Interviewer: The target is a 4-vinyl reductase 4VR domain-containing protein from a Poribacteria bacterium.

Its sequence is: MVVKPEQIGKPKRATLGYDVPVTLIRLTLLSLEEILEENAPLTLQMLGRSIGRSLGATTIDDIPRILAEMKIGLGKITRNSEDMLTIRLMECVGCSGMQDYNESISQFERGLLAGALEAASGSTVSIKETKCCTQGHGFCEFEAVLMK

The starting binder is a nanobody: QVQLQESGGGLVQAGGSLRLSCAASGGVSFPLIWGWFRQAPGKEREFVAASDLLLDSTYYADSVRGRFTISRDNAKNTVYLEMNSLKPEDTAVYYCAAEGVVKRGGYLYIDDFFWGQGTQVTVSS

Here is the predicted structure of the unmutated complex.
């Protein structure tokens, strides 16, 4: 469940550049939700975990930097205990600016953070969303349990 | 509602063995992450062992590695913790915990991590 760099290749985009708008990513996620119907929340979390692991973080502290570099969001991680973390994510590529809570997007974001943590820590990770940006917070918030 | 029921705890002599069981019911068909934590009096709850189906891997705390084995029986929707070479330091309440696929409102989700009520293990010297 890890995509390697050689599978991505090195696209040559001299005119358009390497970046794409948030709209394209969001259309992709919302279109997958429509196609997948009742399987969408589960499938999008699994997709998120694959992407998160593929980002290749080697330490937990690298995760906010990598998320920002990939323009996925602005992350802040707070360690609550040896096994428990709180993650706050602002400017989320999946949900920022959406008016209503979307479970499939939430599951995607949960998966992405869990996958990044798994790669960074060598543990298995359980994660839940405790706050959503669509509820007026300006951020999403998650709690993670690490099992190493 | 999802429920986890631990069993198999008890009193055992140091050096002995014990097998804990945890059965899942109430809508969790295939726990993706299934594990054990423990809490000794006056201490924080600590991780013991976990099985992760997505990663096809098992995980063990350093204090139990080589002595404890986690396994599953999918037909019985049950996880086990085989505890060998028990030490007085293993005395604790052992909690089963799981994260798995649930169906809610017609949709499939990976739900929040949930906990059993615990079973006491006492290792006497």
């Amino acid at each position: 469940m890890v995509v390697k760099p050689e599978q991505i290749g090195k696209p040559k985009r001299a005119t358009l550049g390497y970046d794409v708008p948030v709209t394209l990513i969001r259309l992709t996620l919302l279109s997958l939700e429509e196609i997948l119907e009742e399987n969408a929340p589960l499938t999008l979390q699994m997709l998120g975990r694959s992407i998160g692991r593929s980002l290749g973080a080697t330490t937990i502290d690298d995760i906010p930097r990598i998320l920002a570099e990939m323009k996925i969001g602005l992350g802040k991680i707070t360690r609550n205990s040896e096994d428990m973390l709180t993650i706050r994510l602002m400017e989320c590529v999946g949900c920022s600016g959406m008016q209503d809570y979307n479970e499939s997007i939430s599951q995607f974001e949960r998966g992405l953070l869990a996958g990044a943590l798994e790669a960074a820590s060598g543990s298995t990770v359980s994660i839940k969303e405790t706050k959503c940006c669509t509820q007026g917070h300006g951020f999403c918030e998650f709690e993670a349990v690490l099992m190493k | 509602q999802v429920q986890l029921q631990e069993s198999g705890g008890g009193l055992v002599q140091a050096g002995g063995s014990l097998r804990l069981s945890c059965a899942a019911s109430g809508g969790v068909s295939f726990p993706l992450i299934w594990g054990w934590f423990r809490q000794a009096p006056g201490k924080e709850r600590e991780f013991v062992a976990a099985s992760d189906l997505l990663l096809d891997s098992t995980y063990y705390a350093d204090s139990v590695r080589g002595r404890f084995t986690i396994s599953r029986d999918n037909a019985k929707n049950t996880v086990y913790l085989e505890m060998n070479s028990l030490k007085p330091e293993d005395t604790a309440v052992y909690y089963c915990a799981a994260e798995g696929v649930v169906k809610r409102g017609g949709y499939l989700y990976i739900d929040d991590f949930f906990w059993g009520q615990g079973t006491q293990v006492t290792v006497s010297s």

Where does it sit?

Designer: Across helices and neighboring strands. Numbering each chain sequentially, without an antibody scheme, binder Ile33, Phe37, Phe47, Ala50 and Phe113 gather around target Met147, while the CDR3 loop reaches target Glu38, Leu42 and Glu103. All structures and outcomes here are predictions, with no measurements behind them.

Interviewer: What does the binder substitution p.Tyr109Arg do in CDR3?

Designer: It ranks worse, so the starting design remains the current lead. Tyrosine lies against target Pro41 and Glu103. With arginine, the nanobody cannot be placed reliably, leaving the cause unclear.

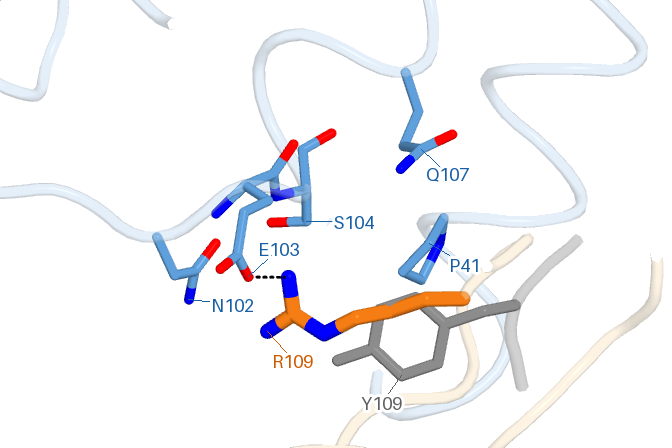
The p.Tyr109Arg substitution, with the old side chain gray, the new one orange, and target residues including Pro41 and Glu103 blue. Only one of the repeated predictions is pictured each time, with dashes for its possible hydrogen bonds; only those that persist from model to model count as bonds in the text.

Interviewer: And p.Leu54Tyr, in CDR2?

Designer: Computed binding goes up, and this becomes the current lead. Leucine only grazes target Met46 and Arg49. Tyrosine rests against Arg49 and hydrogen-bonds to target Gln45, so its reach and polar tip probably both help.

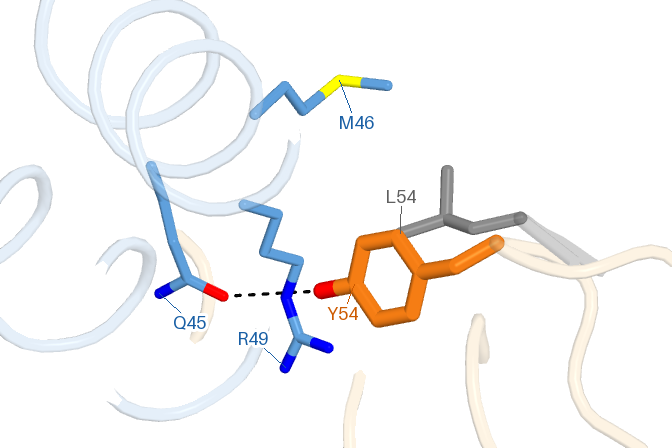
The p.Leu54Tyr substitution beside target Gln45, Met46 and Arg49.

Interviewer: What about p.Ile110Pro, in CDR3?

Designer: It comes out ahead in the prediction and is kept. Proline retains the packing against target Leu42 and Gln45 and adds packing against Gln107, though backbone hydrogen bonds to target Gln107 and Arg110 disappear. Elsewhere, binder Tyr54 meets target Met46 and binder Lys103 forms a salt bridge with target Glu38, while binder Val101 and Leu108 ease off Leu42. Proline's ring may hold the loop in a useful shape.

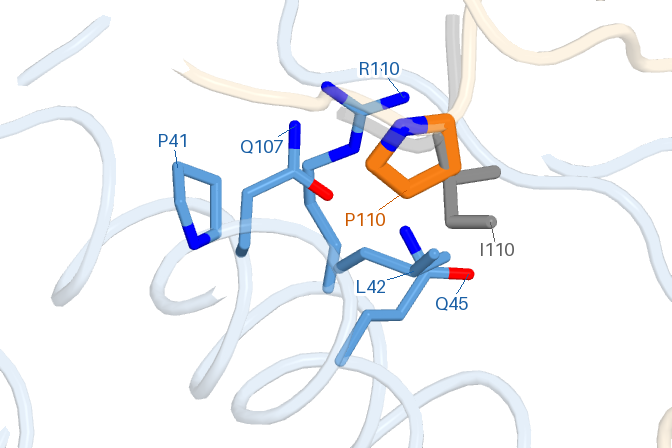
The p.Ile110Pro substitution among target Leu42, Gln45, Gln107 and Arg110.

Interviewer: How does p.Tyr54Phe fare?

Designer: It ranks far worse, with no dependable placement. Phenylalanine keeps the ring that lies against target Met46 and Arg49 but lacks the hydroxyl that bonds to target Gln45, suggesting that this group matters.

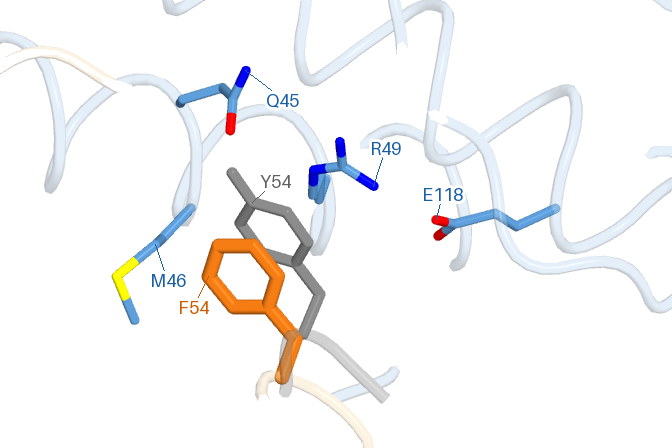
The p.Tyr54Phe substitution near target Gln45, Met46 and Arg49.

Interviewer: And p.Ile33Val, in CDR1?

Designer: The calculation disfavors it. Isoleucine touches target Thr124, Ser126 and Met147, whereas the shorter valine misses Ser126, probably filling the space less well. Target Arg110 also trades its salt bridge with binder Asp112 for hydrogen bonds to the CDR3 backbone.

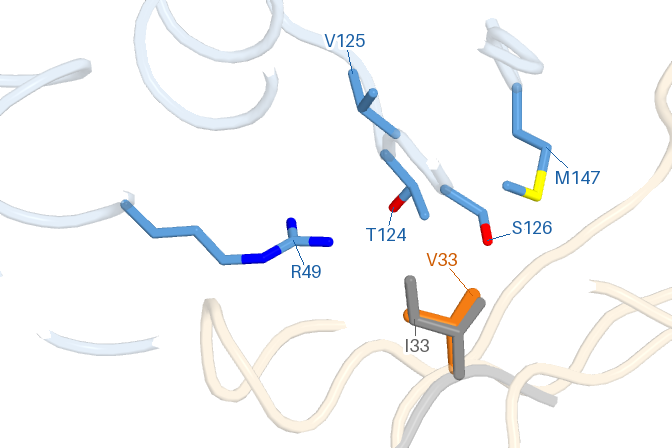
The p.Ile33Val substitution with target Thr124, Ser126 and Met147.

Interviewer: What happens with p.Asp112Phe, in CDR3?

Designer: It ranks about level, so aspartate stays. Aspartate pairs with target Arg110 and leans on Lys128. Phenylalanine gives up that salt bridge but spreads over target Ser126, Ile127 and Lys128, while Arg110 bonds to the binder's backbone. Binder Phe113 also loses target Val145. The gains and losses seem to cancel.

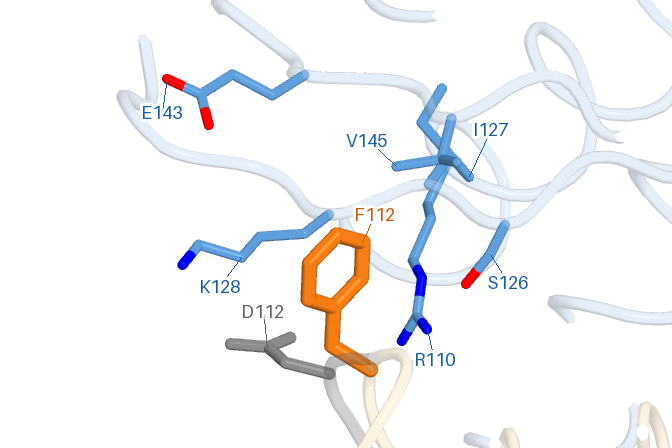
The p.Asp112Phe substitution beside target Arg110, Ser126, Ile127 and Lys128.

Interviewer: How about p.Tyr107Arg together with p.Tyr109Arg?

Designer: That design is superior by the score and becomes the current lead. Binder Arg107 keeps tyrosine's contacts with target Glu38 and Pro41, leaves Glu37, and forms a salt bridge with target Glu33. Binder Arg109 leaves Pro41 and pairs with target Glu103, despite the positive target Arg110 nearby. Matching these acidic residues plausibly helps, but neither substitution can take sole credit. Arg109 alone ranks worse in the starting design, so context appears important.

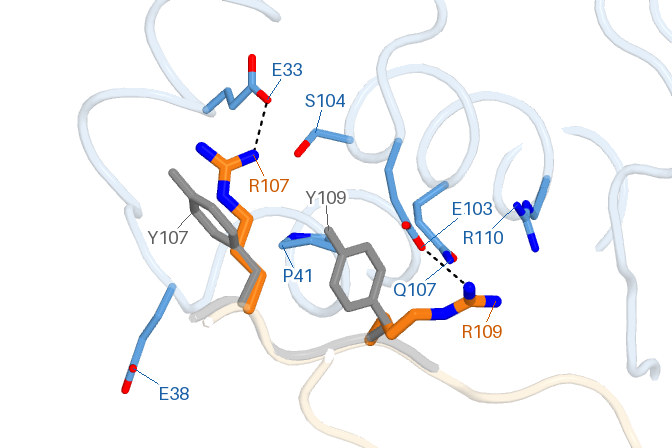
The p.Tyr107Arg and p.Tyr109Arg substitutions with target Glu33, Glu38, Glu103 and Arg110.

Interviewer: And p.Tyr54Phe on this new background?

Designer: Again it falls far behind in the prediction, without a trustworthy pose. That strengthens the case for tyrosine's hydrogen bond to target Gln45.

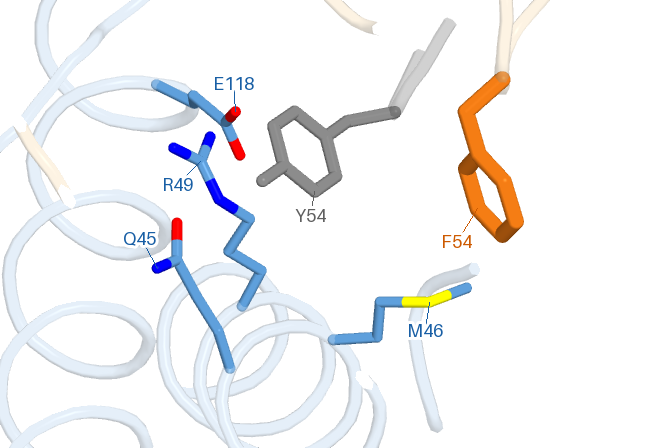
The p.Tyr54Phe variant laid onto the earlier design's pose, near target Gln45, Met46 and Arg49.

Interviewer: What of p.Tyr54His with p.Gly106Tyr?

Designer: Computed binding drops sharply, and no reliable arrangement emerges. Histidine may be too short to replace tyrosine at target Gln45. Binder Gly106 only brushes target Glu38, but may give CDR3 flexibility it needs. Either substitution could be responsible.

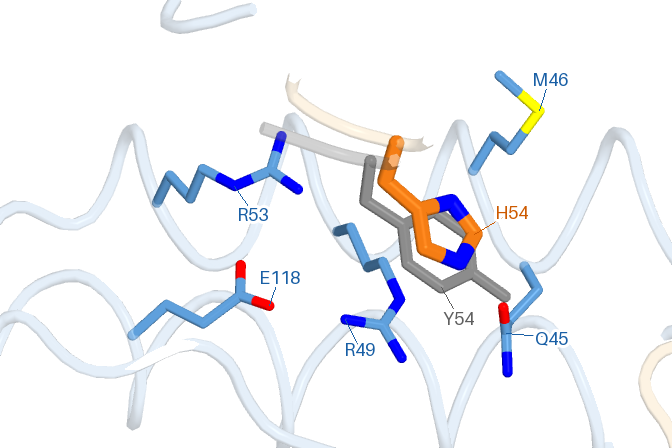
The p.Tyr54His substitution beside target Gln45, Met46 and Arg49.

Interviewer: And p.Tyr54Trp?

Designer: It is inferior by the score. Tryptophan keeps the contacts with target Met46 and Arg49 and extends over Leu42 and Gln45, but loses the hydrogen bond. Broader packing seems to compensate only partly.

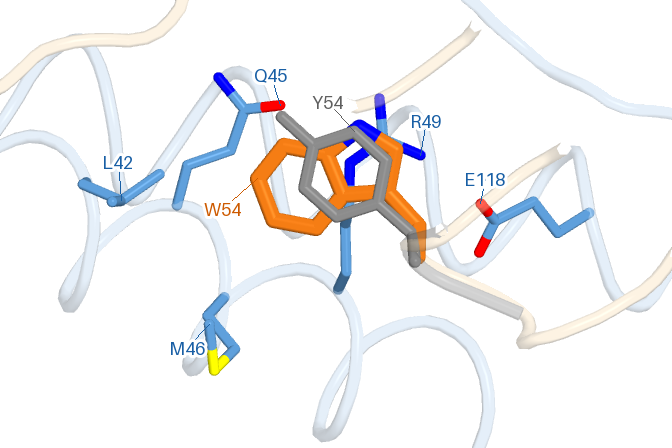
The p.Tyr54Trp substitution among target Leu42, Gln45, Met46 and Arg49.

Interviewer: What do p.Arg104His and p.Leu108Ile do together in CDR3?

Designer: The calculation strongly disfavors them. Binder Arg104 has a salt bridge with target Glu103, whereas histidine finds no lasting partner. Binder Ile108 preserves the backbone bonds to target Glu38 and Leu42 and adds packing against Leu42. However, binder Lys103 loses its salt bridge and binder Arg107 loses some packing. Weaker engagement of the target's glutamates is a plausible cause, though the substitutions cannot be separated.

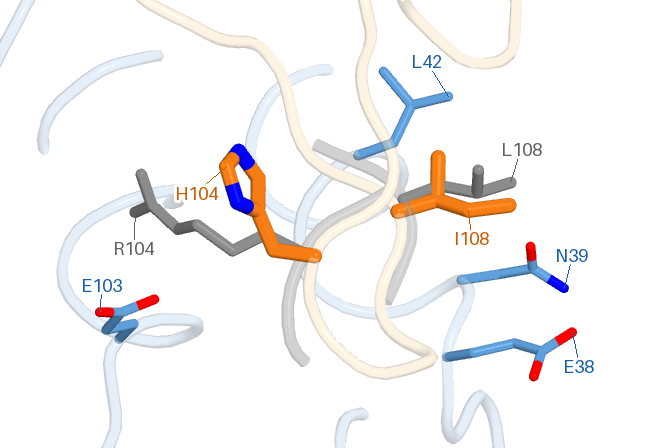
The p.Arg104His and p.Leu108Ile substitutions with target Glu38, Leu42 and Glu103.

Interviewer: How does p.Glu99Asn do, at the start of CDR3?

Designer: It ranks far worse, and its placement is uncertain. Glutamate hydrogen-bonds to target Ser126 and, in the starting design, also pairs with target Arg49. Asparagine is shorter and neutral, so reach or charge may be missing.

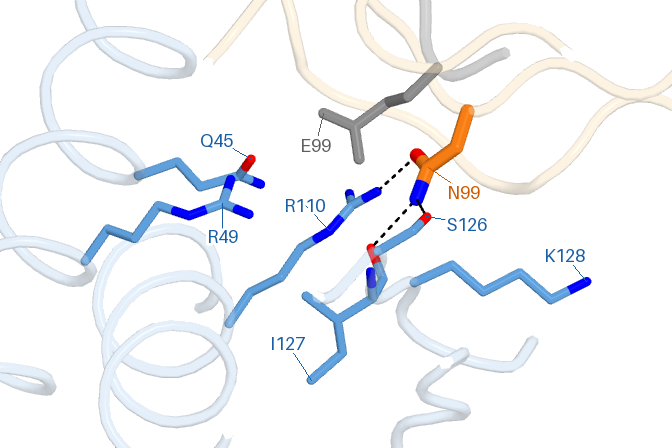
The p.Glu99Asn substitution near target Arg49 and Ser126.

Interviewer: And p.Arg109Lys?

Designer: Computed binding goes down steeply, with no convincing pose. Lysine keeps the positive charge, so arginine's flat, branched tip may be what suits the packing and salt bridge at target Glu103.

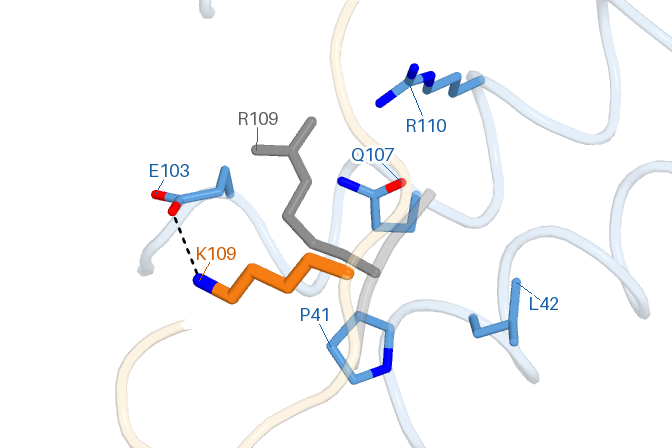
The p.Arg109Lys substitution beside target Pro41, Glu103 and Arg110.

Interviewer: What about p.Tyr54Leu, restoring the original residue?

Designer: It comes out far behind in the prediction. Leucine cannot supply tyrosine's hydrogen bond to target Gln45. This design has no reliable pose although the starting one does, a difference the contacts don't explain.

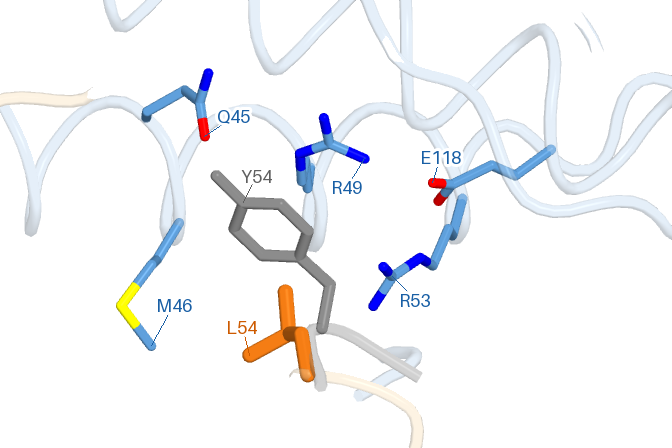
The p.Tyr54Leu substitution with target Gln45, Met46 and Arg49.

Interviewer: And p.Tyr54Lys with p.Val101Ser?

Designer: That design is far inferior by the score and cannot be positioned with confidence. Lysine replaces the ring with a positive charge near target Arg49, which could repel it. Binder Val101, in CDR3, only skims target Leu42, but its replacement may contribute too.

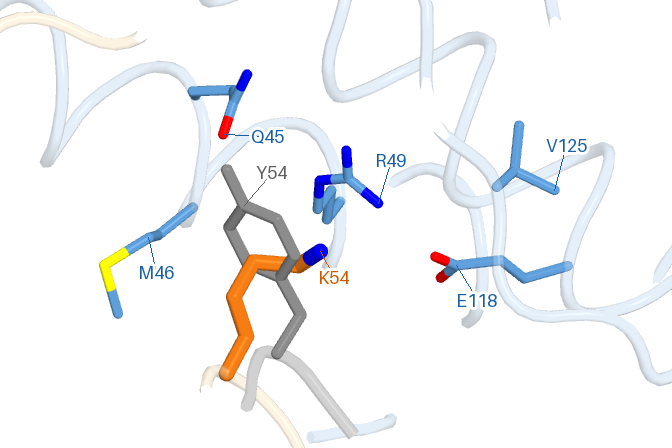
The p.Tyr54Lys substitution near target Gln45, Arg49 and Glu118.

Interviewer: What does p.Tyr59Ser do, in CDR2?

Designer: The calculation favors it, making it the current lead. Tyrosine makes only glancing contact with target Gly122, Thr124 and Met147, and serine just brushes Thr124 and Met147. These contacts don't account for the gain.

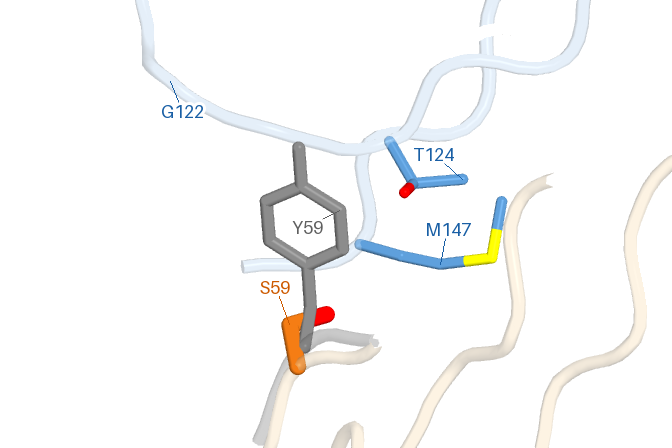
The p.Tyr59Ser substitution beside target Gly122, Thr124 and Met147.

Interviewer: How about p.Asp52Thr with p.Asp112Ile?

Designer: They rank far worse. Binder Asp52, in CDR2, hydrogen-bonds to target Thr124 while sitting near the like-charged target Glu118. Threonine removes that charge but hardly reaches Thr124. Binder Ile112 loses aspartate's contacts with target Arg110 and Lys128. Binder Tyr54 also shifts its hydrogen bonding from target Gln45 to Arg49 and Glu118. The lost polar contacts probably outweigh any relief from repulsion.

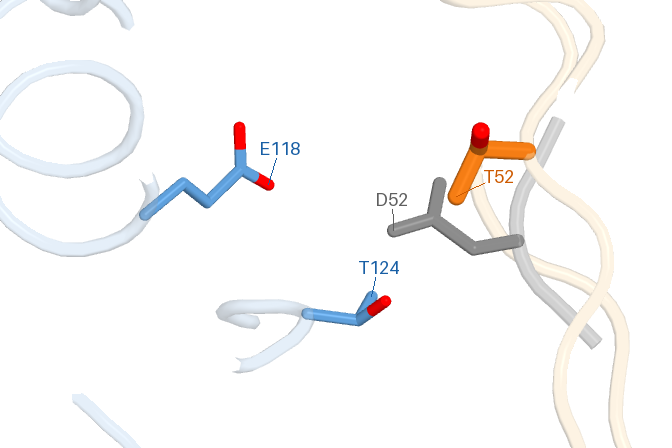
The p.Asp52Thr substitution with target Glu118 and Thr124.

Interviewer: And p.Asp52Asn with p.Arg107Tyr?

Designer: Computed binding goes down. Asparagine keeps the bond to target Thr124 without the like charge, though binder Leu55 loses contact with target Glu118. Tyrosine regains target Glu37 but surrenders the salt bridge to target Glu33. That loss may be the cost, but neither substitution is seen alone.

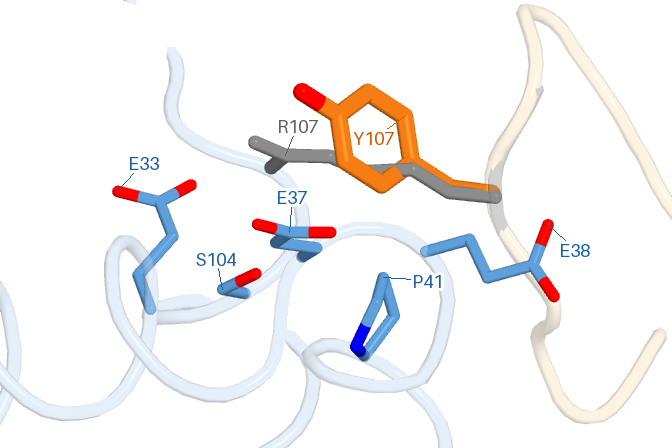
The p.Arg107Tyr substitution among target Glu33, Glu37, Glu38 and Pro41.

Interviewer: Which design is best overall?

Designer: The one carrying p.Leu54Tyr, p.Tyr59Ser, p.Tyr107Arg, p.Tyr109Arg and p.Ile110Pro. It ranks far better than the start, and its interface is predicted with confidence.

Its sequence is: QVQLQESGGGLVQAGGSLRLSCAASGGVSFPLIWGWFRQAPGKEREFVAASDLYLDSTSYADSVRGRFTISRDNAKNTVYLEMNSLKPEDTAVYYCAAEGVVKRGGRLRPDDFFWGQGTQVTVSS

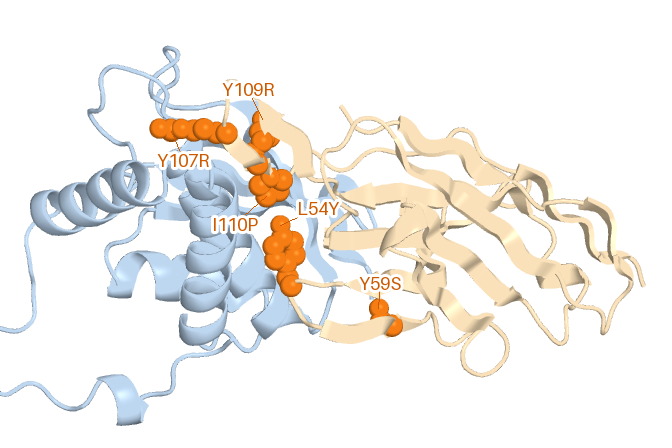
The whole final complex, with the target pale blue, the binder pale orange, and side chains that differ from the start as orange spheres.

Interviewer: So what does this target want from a binder?

Designer: On the strands, the predictions favor a hydrophobic cradle around target Met147, with isoleucine over valine at binder position 33 and serine over tyrosine nearby at 59. On the helices, they favor binder Tyr54, whose ring covers target Met46 and Arg49 while its hydroxyl reaches Gln45. In CDR3, they favor Pro110 against target Leu42 and Gln45, and arginines together at binder positions 107 and 109, facing target Glu33 and Glu103.

They also favor keeping binder Glu99 for target Arg49 and Ser126 and, less certainly, binder Arg104 and a hydrogen-bonding partner for target Thr124 at binder position 52. Binder position 112 accepts either a salt bridge or aromatic packing.

The substitutions to avoid include several that look conservative. Removing the hydroxyl from binder Tyr54, replacing Glu99 with asparagine, or exchanging Arg109 for lysine each carries a large predicted cost.